# A nanobody against an IrrE N-terminal-like domain

This site asks a binder to handle opposite charges close together. It mixes several carboxylates with a lysine, a tryptophan and a few aliphatic side chains, spread over helices, strands and loops. Any charged group that approaches gives up some of its water and may meet a like charge as easily as a partner.

The target is an IrrE N-terminal-like domain-containing protein, possibly just one domain of it: MFKTPYITEVNILGTKVPVTVSEWKCNQEEADGLCIDTHIYLKEVYDDYEHFRRCLTHECFHALCEILGCQLDIHMEETLAHCVSLFFTQNQLVTSGET

The starting nanobody is: QVQLVESGGGLVQAGGSLRLSCAASGFTGRVWRMEWYRQAPGKEREGVAWIDSDGHGTRYADSVKGRFTISRDNAKNTVYLQMNSLKPEDTAVYYCNVQLKTPSGRLREYWGQGTQVTVSA

Predicted complex (target, then binder):
Amino acid sequence: MFKTPYITEVNILGTKVPVTVSEWKCNQEEADGLCIDTHIYLKEVYDDYEHFRRCLTHECFHALCEILGCQLDIHMEETLAHCVSLFFTQNQLVTSGET
Amino acid sequence: QVQLVESGGGLVQAGGSLRLSCAASGFTGRVWRMEWYRQAPGKEREGVAWIDSDGHGTRYADSVKGRFTISRDNAKNTVYLQMNSLKPEDTAVYYCNVQLKTPSGRLREYWGQGTQVTVSA
């Protein structure tokens, strides 16, 4: 069980995207997270840290698409958001400046 | 241009009733959800009630269950909040929130300017 940390915003392409922790908002769609316009909503509690990371990353992808003005089909956008969030969660990526 | 007009707030004694209204106009999409939120001084805005587009799905905050009722009139694009058995703890600015679903399936949300509800002992 992982309690969502204090978070009020993320930086996406230099844009400060607000983040609100709200079980109320997320429950309206029976969702683990939402992106409405460029505002990210997260649950208060997740199963574990990786679940939290996937959900945050997933919603960040939606916010990115909104900021860029992408006109993806919503089903494709949802699939890409899911796949990208899983990729970063399932893989250990190399950080810059090391070796 | 989306416009939300809230009304029905005011001063009422504990145990009394008020009915809030929020009329939505100027939208170019499907009204997905209508909600009421409230914010007391020094507190965060909290959800009070929501109703889905067809009126079958409703949800209430635990603190208002049994006392508040959300409803909608689709002909007028208006959402109502009937507030009964009011308590001083219900004192807050009440905000209407409307969510639209665009033809592409994206959600947009709009907030009203708020209406003050004051419940005196």
């Amino acid at each position: 069980m992982f309690k969502t940390p204090y978070i009020t915003e993320v930086n996406i392409l230099g844009t400060k995207v607000p983040v609100t922790v709200s079980e109320w908002k997320c429950n309206q769609e029976e969702a683990d997270g939402l992106c409405i316009d460029t505002h990210i909503y997260l649950k208060e509690v997740y199963d574990d840290y990786e679940h939290f990371r996937r959900c945050l990353t997933h919603e960040c992808f939606h916010a990115l698409c909104e900021i860029l003005g992408c006109q993806l089909d919503i089903h494709m956008e949802e699939t890409l958001a899911h796949c990208v969030s899983l990729f970063f969660t399932q893989n250990q990526l190399v950080t810059s400046g090391e070796t | 241009q989306v416009q939300l007009v809230e009304s029905g707030g005011g001063l009422v004694q504990a145990g009394g009733s008020l009915r809030l209204s929020c009329a939505a106009s100027g939208f170019t999409g499907r009204v997905w959800r209508m909600e009421w939120y409230r914010q007391a001084p020094g507190k965060e805005r909290e959800g009070v009630a929501w109703i889905d587009s067809d009126g079958h799905g409703t949800r209430y905050a635990d603190s208002v269950k049994g006392r508040f009722t959300i409803s909608r009139d689709n002909a007028k694009n208006t959402v109502y909040l009937q507030m009964n058995s009011l308590k001083p703890e219900d004192t807050a600015v009440y905000y209407c929130n409307v969510q639209l679903k665009t033809p592409s399936g994206r959600l947009r949300e709009y907030w009203g300017q708020g209406t003050q509800v004051t419940v005196s002992a």

Numbering runs sequentially along each chain and follows no antibody scheme. All structures and binding outcomes here are predictions, with no measured affinities behind them. Mutations are always in the binder, and each variant is compared with the working design, the best so far.

## CDR3 and the neighbouring framework

Q99E changes a CDR3 glutamine that hydrogen-bonds to target Q28. The modelled complex seems about as tightly bound, and Q99 stays. The glutamate forms a salt bridge with target K25 but sits near target E29, so attraction and repulsion may cancel.

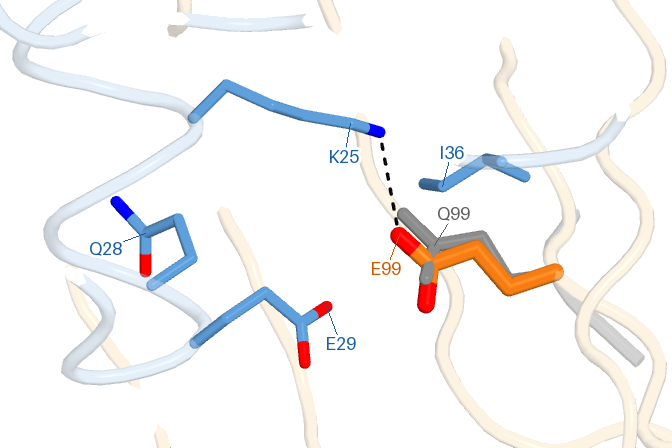
Q99E near target K25, Q28 and E29, with the old side chain gray, the new one orange and target residues blue. Here and below, any dashes link polar atoms that lie close in one sampled model; the text counts only contacts that most of the models share.

G47K replaces a framework glycine that only grazes target W24. The predicted interaction is greatly weakened. No reliable pose emerges, perhaps because a long side chain has no room here.

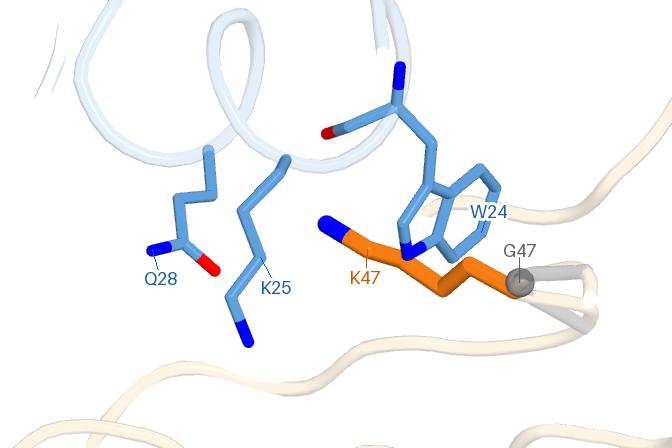
G47K laid onto the working design's pose, with target W24, K25 and Q28.

S104V+E109H alters two CDR3 positions. S104 lightly brushes target I74, while E109 pairs with target K25, packs against I36 and hydrogen-bonds to Y41 and, through its backbone, D37. Computed binding drops sharply, with no dependable pose. Losing the glutamate's network is a plausible cause, though neither mutation is tested alone.

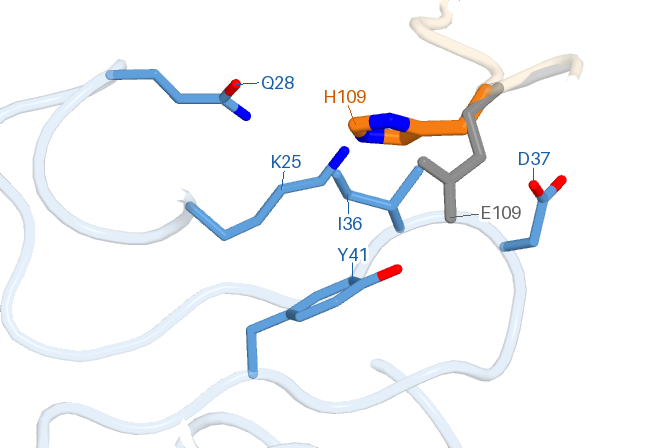
E109H laid onto the working design's pose, with target K25, I36, D37 and Y41.

R108P removes an arginine that forms salt bridges with target D37 and E66. The complex is predicted to be far more loosely bound, and its geometry is uncertain. Proline loses the charge and restricts the backbone, and either could disrupt CDR3.

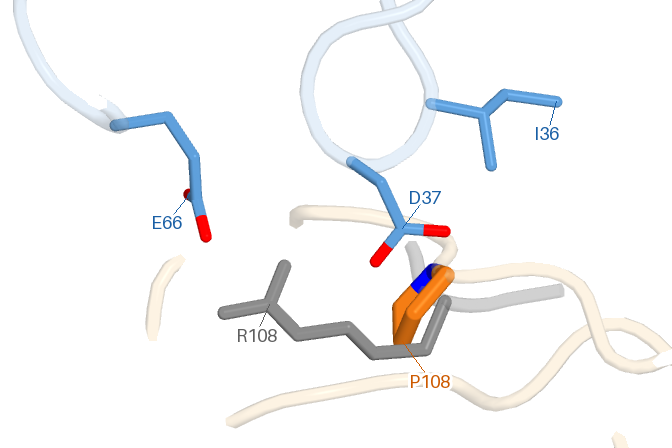
R108P laid onto the working design's pose, with target I36, D37 and E66.

R106G takes away the arginine bridging target E66 and E77. The modelled interaction is much weaker, with no settled pose. Glycine leaves both carboxylates without this partner, suggesting that the arginine anchors the loop.

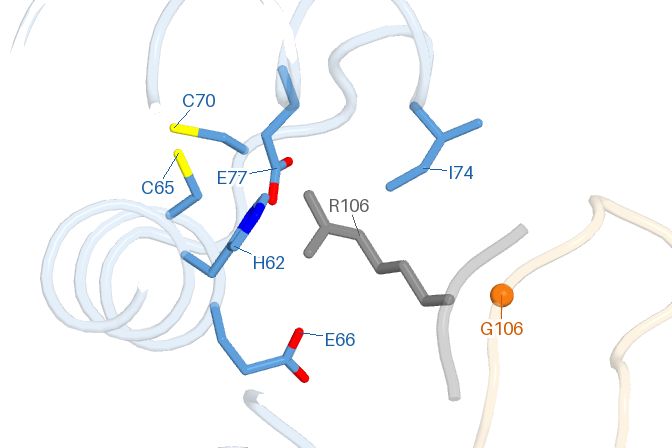
R106G laid onto the working design's pose, with target H62, E66, I74 and E77.

## The W24 helix and the D37 strand

W50D replaces a CDR2 tryptophan packed against target W24 and Q28. Predicted binding rises, and this variant becomes the working design. The aspartate itself makes little contact, but binder R59 now hydrogen-bonds to the W24 backbone and packs against Q28 instead of N27. Removing the bulky ring probably lets its neighbours fit the helix better.

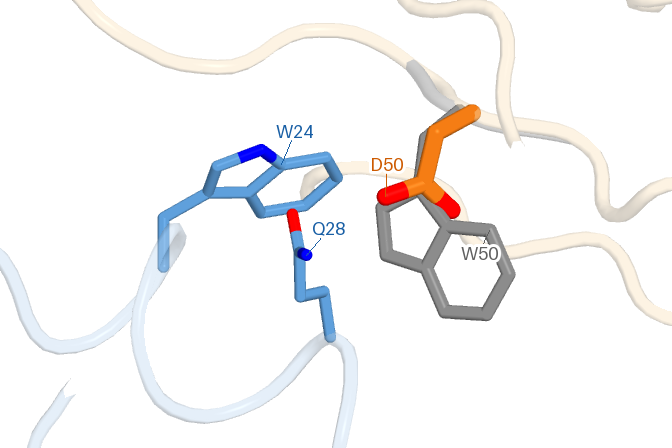
W50D beside target W24 and Q28.

A49F+L107V changes a framework residue marginally touching target W24 and a CDR3 residue now in slight contact with target I36 and D37. The complex seems far more loosely bound in the model, which finds no convincing pose. Phenylalanine might crowd the framework, or branched valine might disturb the loop; the contacts cannot say which.

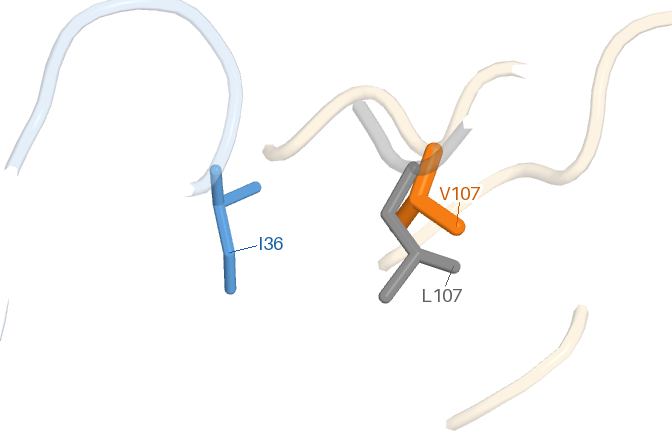
L107V laid onto the working design's pose, with target I36.

R108N+E109D shortens the arginine paired with target D37 and E66 and the glutamate holding target K25 and Y41. The predicted interaction is greatly weakened, with no trustworthy pose. Asparagine lacks the charge and aspartate has less reach, so both sets of contacts may suffer.

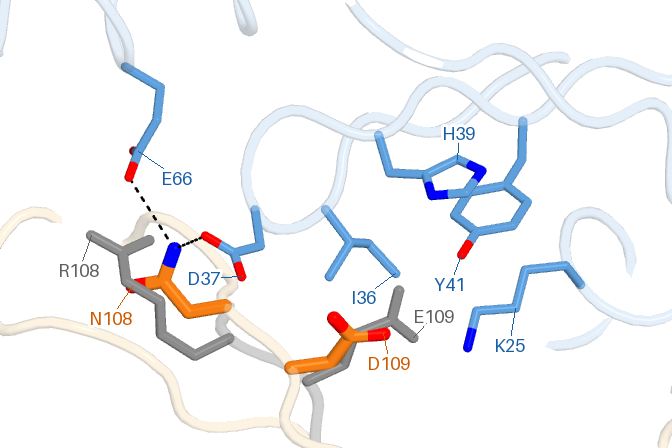
R108N+E109D with target K25, D37, Y41 and E66.

D50S exchanges the aspartate lying lightly against target W24 and Q28. Computed binding holds steady, and D50 is kept. Serine hydrogen-bonds to Q28, and its equal performance suggests that this position does not need a negative charge.

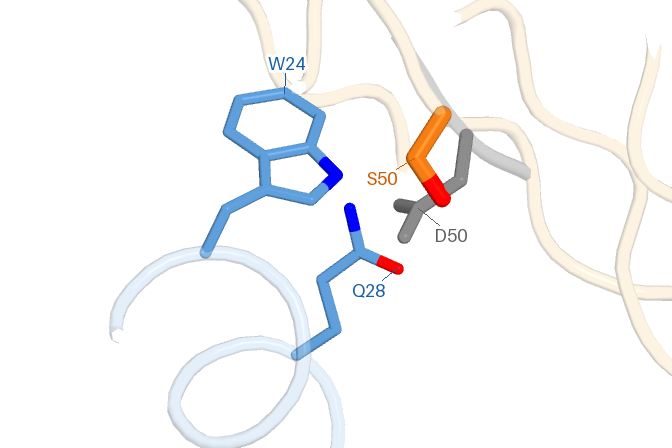
D50S beside target W24 and Q28.

A49V enlarges the framework alanine at the fringe of target W24. The modelled complex seems about as tightly bound, so A49 remains. Valine makes just as little contact, and the modest extra bulk appears tolerated.

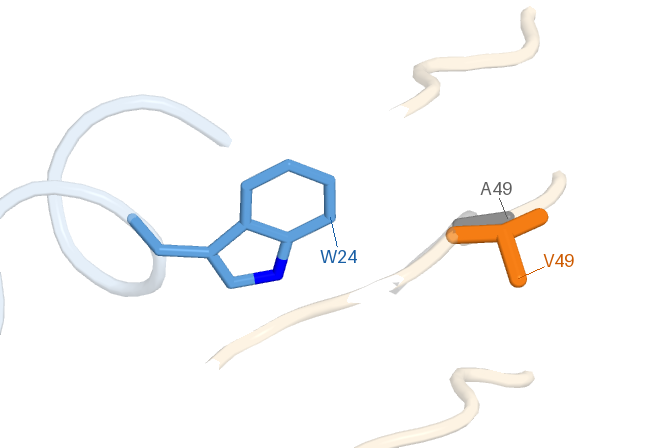
A49V near target W24.

D50F puts an aromatic ring in place of the aspartate that skims target W24 and Q28. The predicted interaction is weakened. Phenylalanine packs against Q28, but binder R59 loses its hydrogen bond to the W24 backbone, and binder R33 and Q99 lose contacts with Q28. Like tryptophan, it seems to get in its neighbours' way.

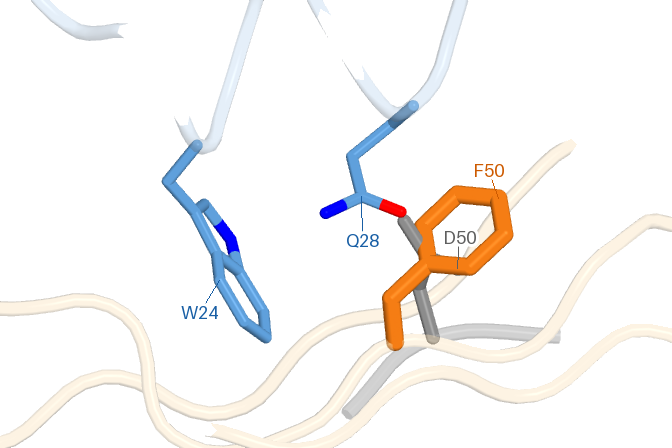
D50F beside target W24 and Q28.

G47W+Q99S changes both the glycine near target W24 and the glutamine bonded to target Q28. Computed binding falls steeply, leaving no credible pose. Crowding at 47 would agree with G47K, although the shorter serine may contribute.

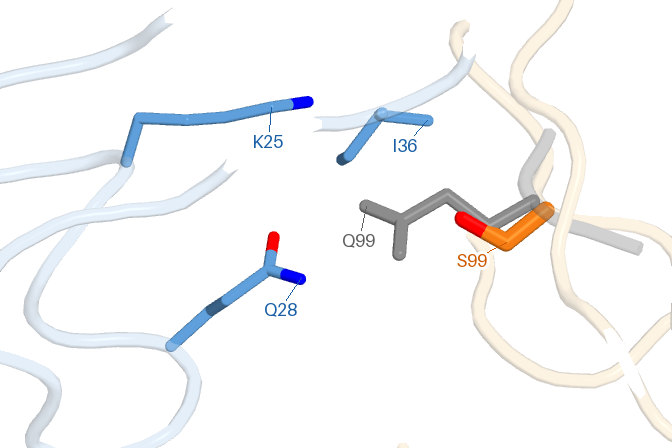
Q99S laid onto the working design's pose, with target K25, Q28 and I36.

Q99D alters that glutamine alone, again at its hydrogen bond to target Q28. The complex is predicted to be more loosely bound. Like glutamate, aspartate pairs with target K25 while approaching E29, and binder E35 and D50 gain hydrogen bonds to Q28. Its shorter reach may balance the charges less well, but the contacts do not clearly explain the difference, and position 50 has also changed since Q99E.

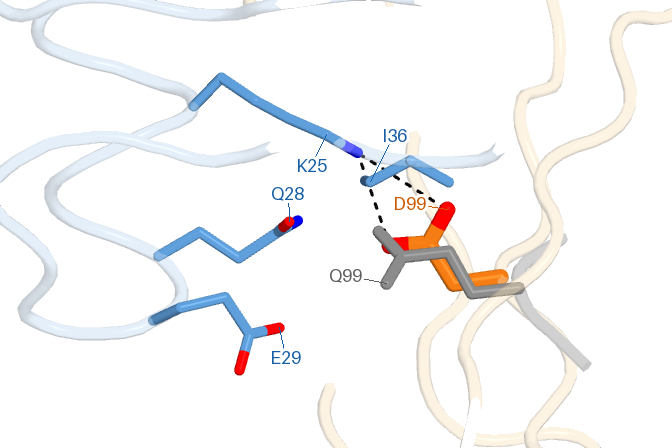
Q99D near target K25, Q28 and E29.

## The CDR3 tip and the interface margins

G29D+S104R combines a mutation at a CDR1 glycine with no steady target contact and one at the serine brushing target I74. The predicted interaction is greatly strengthened, and both mutations enter the working design. R104 packs against target Q71, hydrogen-bonds to the L72 backbone and forms a salt bridge with E77. Binder W32 also gains contacts with target E29, and binder E35 with W24. Binder D29 still has no steady contact, so the arginine is the likelier cause, though the two are not separated.

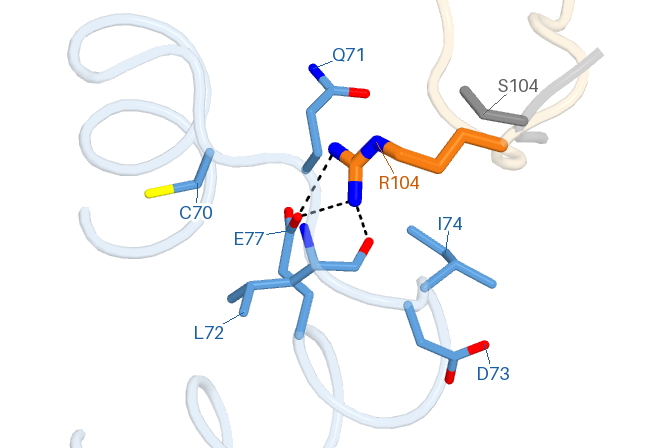
S104R with target Q71, L72, I74 and E77.

R106Y replaces an arginine that now pairs with target E66 and E77, packs against H62 and I74, and hydrogen-bonds to the backbone of C35 and D37. Modelled binding drops sharply. Tyrosine packs against I74 and E77 and hydrogen-bonds to E77 and the L72 backbone, but the salt bridges vanish, including the one from binder R104 to E77. A neutral ring apparently cannot stand in for a cation here.

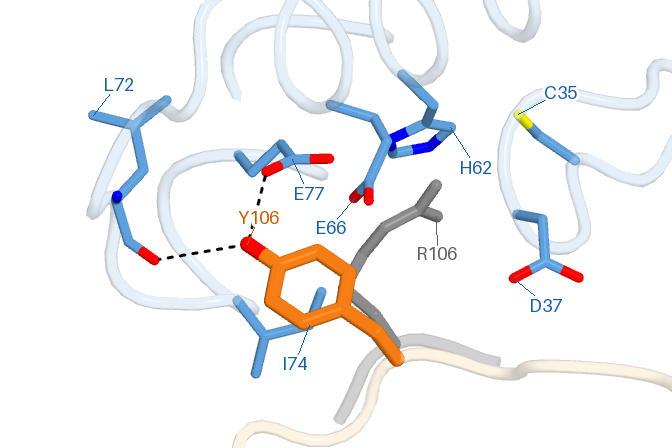
R106Y with target C35, D37, E66, L72, I74 and E77.

G47L puts a hydrophobic side chain on the glycine bordering target W24. The complex seems far more loosely bound in the prediction, with no reliable pose. Charged, aromatic and aliphatic replacements now share this result, which points to limited space or a backbone that needs glycine.

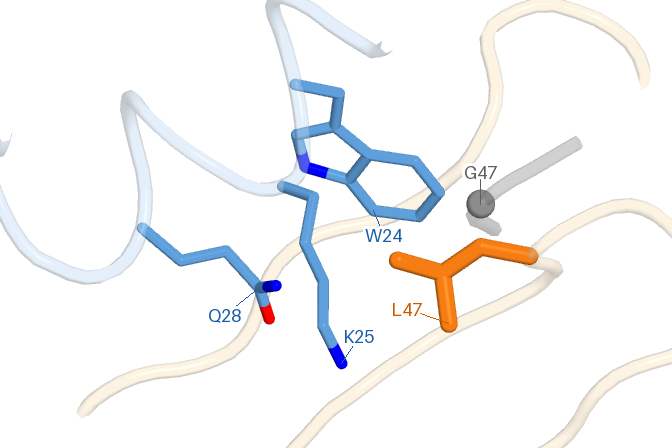
G47L laid onto the working design's pose, with target W24, K25 and Q28.

R106A+E109D trims the arginine between target E66 and E77 and the glutamate contacting target K25, I36 and Y41. The computed interaction is much weaker, and no pose is well supported. Given R106G and R106Y, losing the arginine could be enough, so the cost of E109D remains unknown.

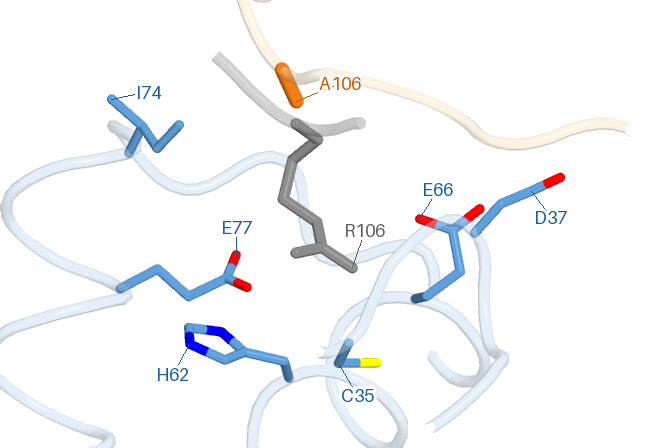
R106A laid onto the working design's pose, with target H62, E66, I74 and E77.

R104K keeps the positive charge of the residue touching target Q71, L72 and E77. Predicted binding drops. Lysine gives up those contacts for a backbone hydrogen bond with target I74, and binder R106 loses contacts with D37 and I74. Arginine's broad guanidinium group, with its several hydrogen-bond donors, seems to matter beyond its charge.

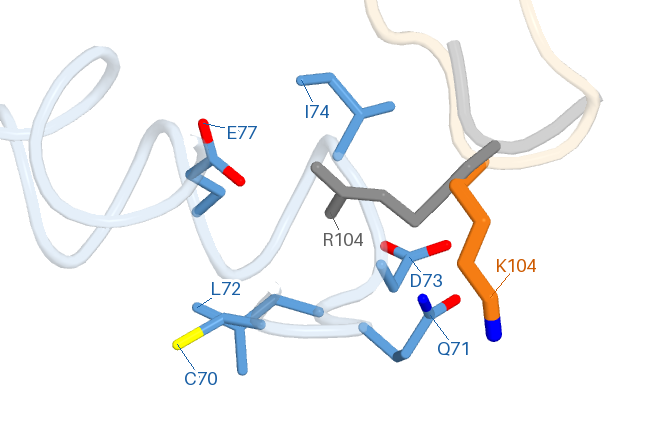
R104K with target Q71, L72, I74 and E77.

## The whole interface

The best design overall carries G29D+W50D+S104R. It is predicted to bind far better than the starting nanobody, with a confidently modelled interface.

Its sequence is: QVQLVESGGGLVQAGGSLRLSCAASGFTDRVWRMEWYRQAPGKEREGVADIDSDGHGTRYADSVKGRFTISRDNAKNTVYLQMNSLKPEDTAVYYCNVQLKTPRGRLREYWGQGTQVTVSA

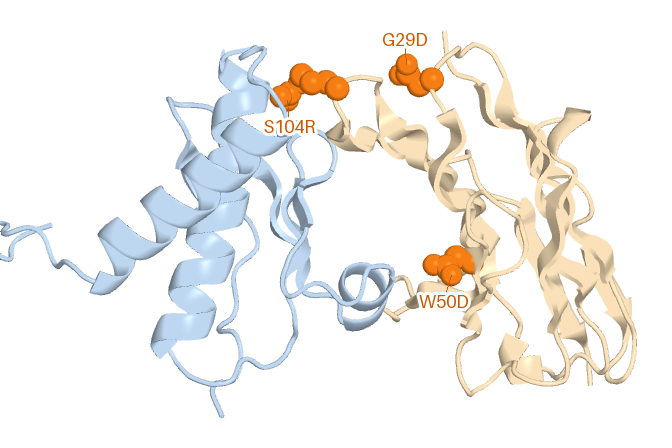
The final complex, with the target pale blue, the binder pale orange and side chains that differ from the start as orange spheres.

The predictions favor arginine at binder positions 104 and 106, facing the acidic region around target E66 and E77. They also favor keeping L107, R108 and E109 along target I36 and D37, with E109 reaching K25 and Y41, although most evidence for this stretch comes from paired mutations.

Against the target's W24 helix, they favor a small polar residue at binder 50, either aspartate or serine, leaving room for R59. Glutamine at 99 suits target Q28, and glutamate offers no gain. Binder W32 and R33 engage target E29, while binder E35 and Y37 hold W24 and K25, but these four are never varied.

The predictions argue against large side chains at binder 47, aromatic rings at 50, aspartate at 99, lysine at 104, proline at 108 and loss of the arginine at 106.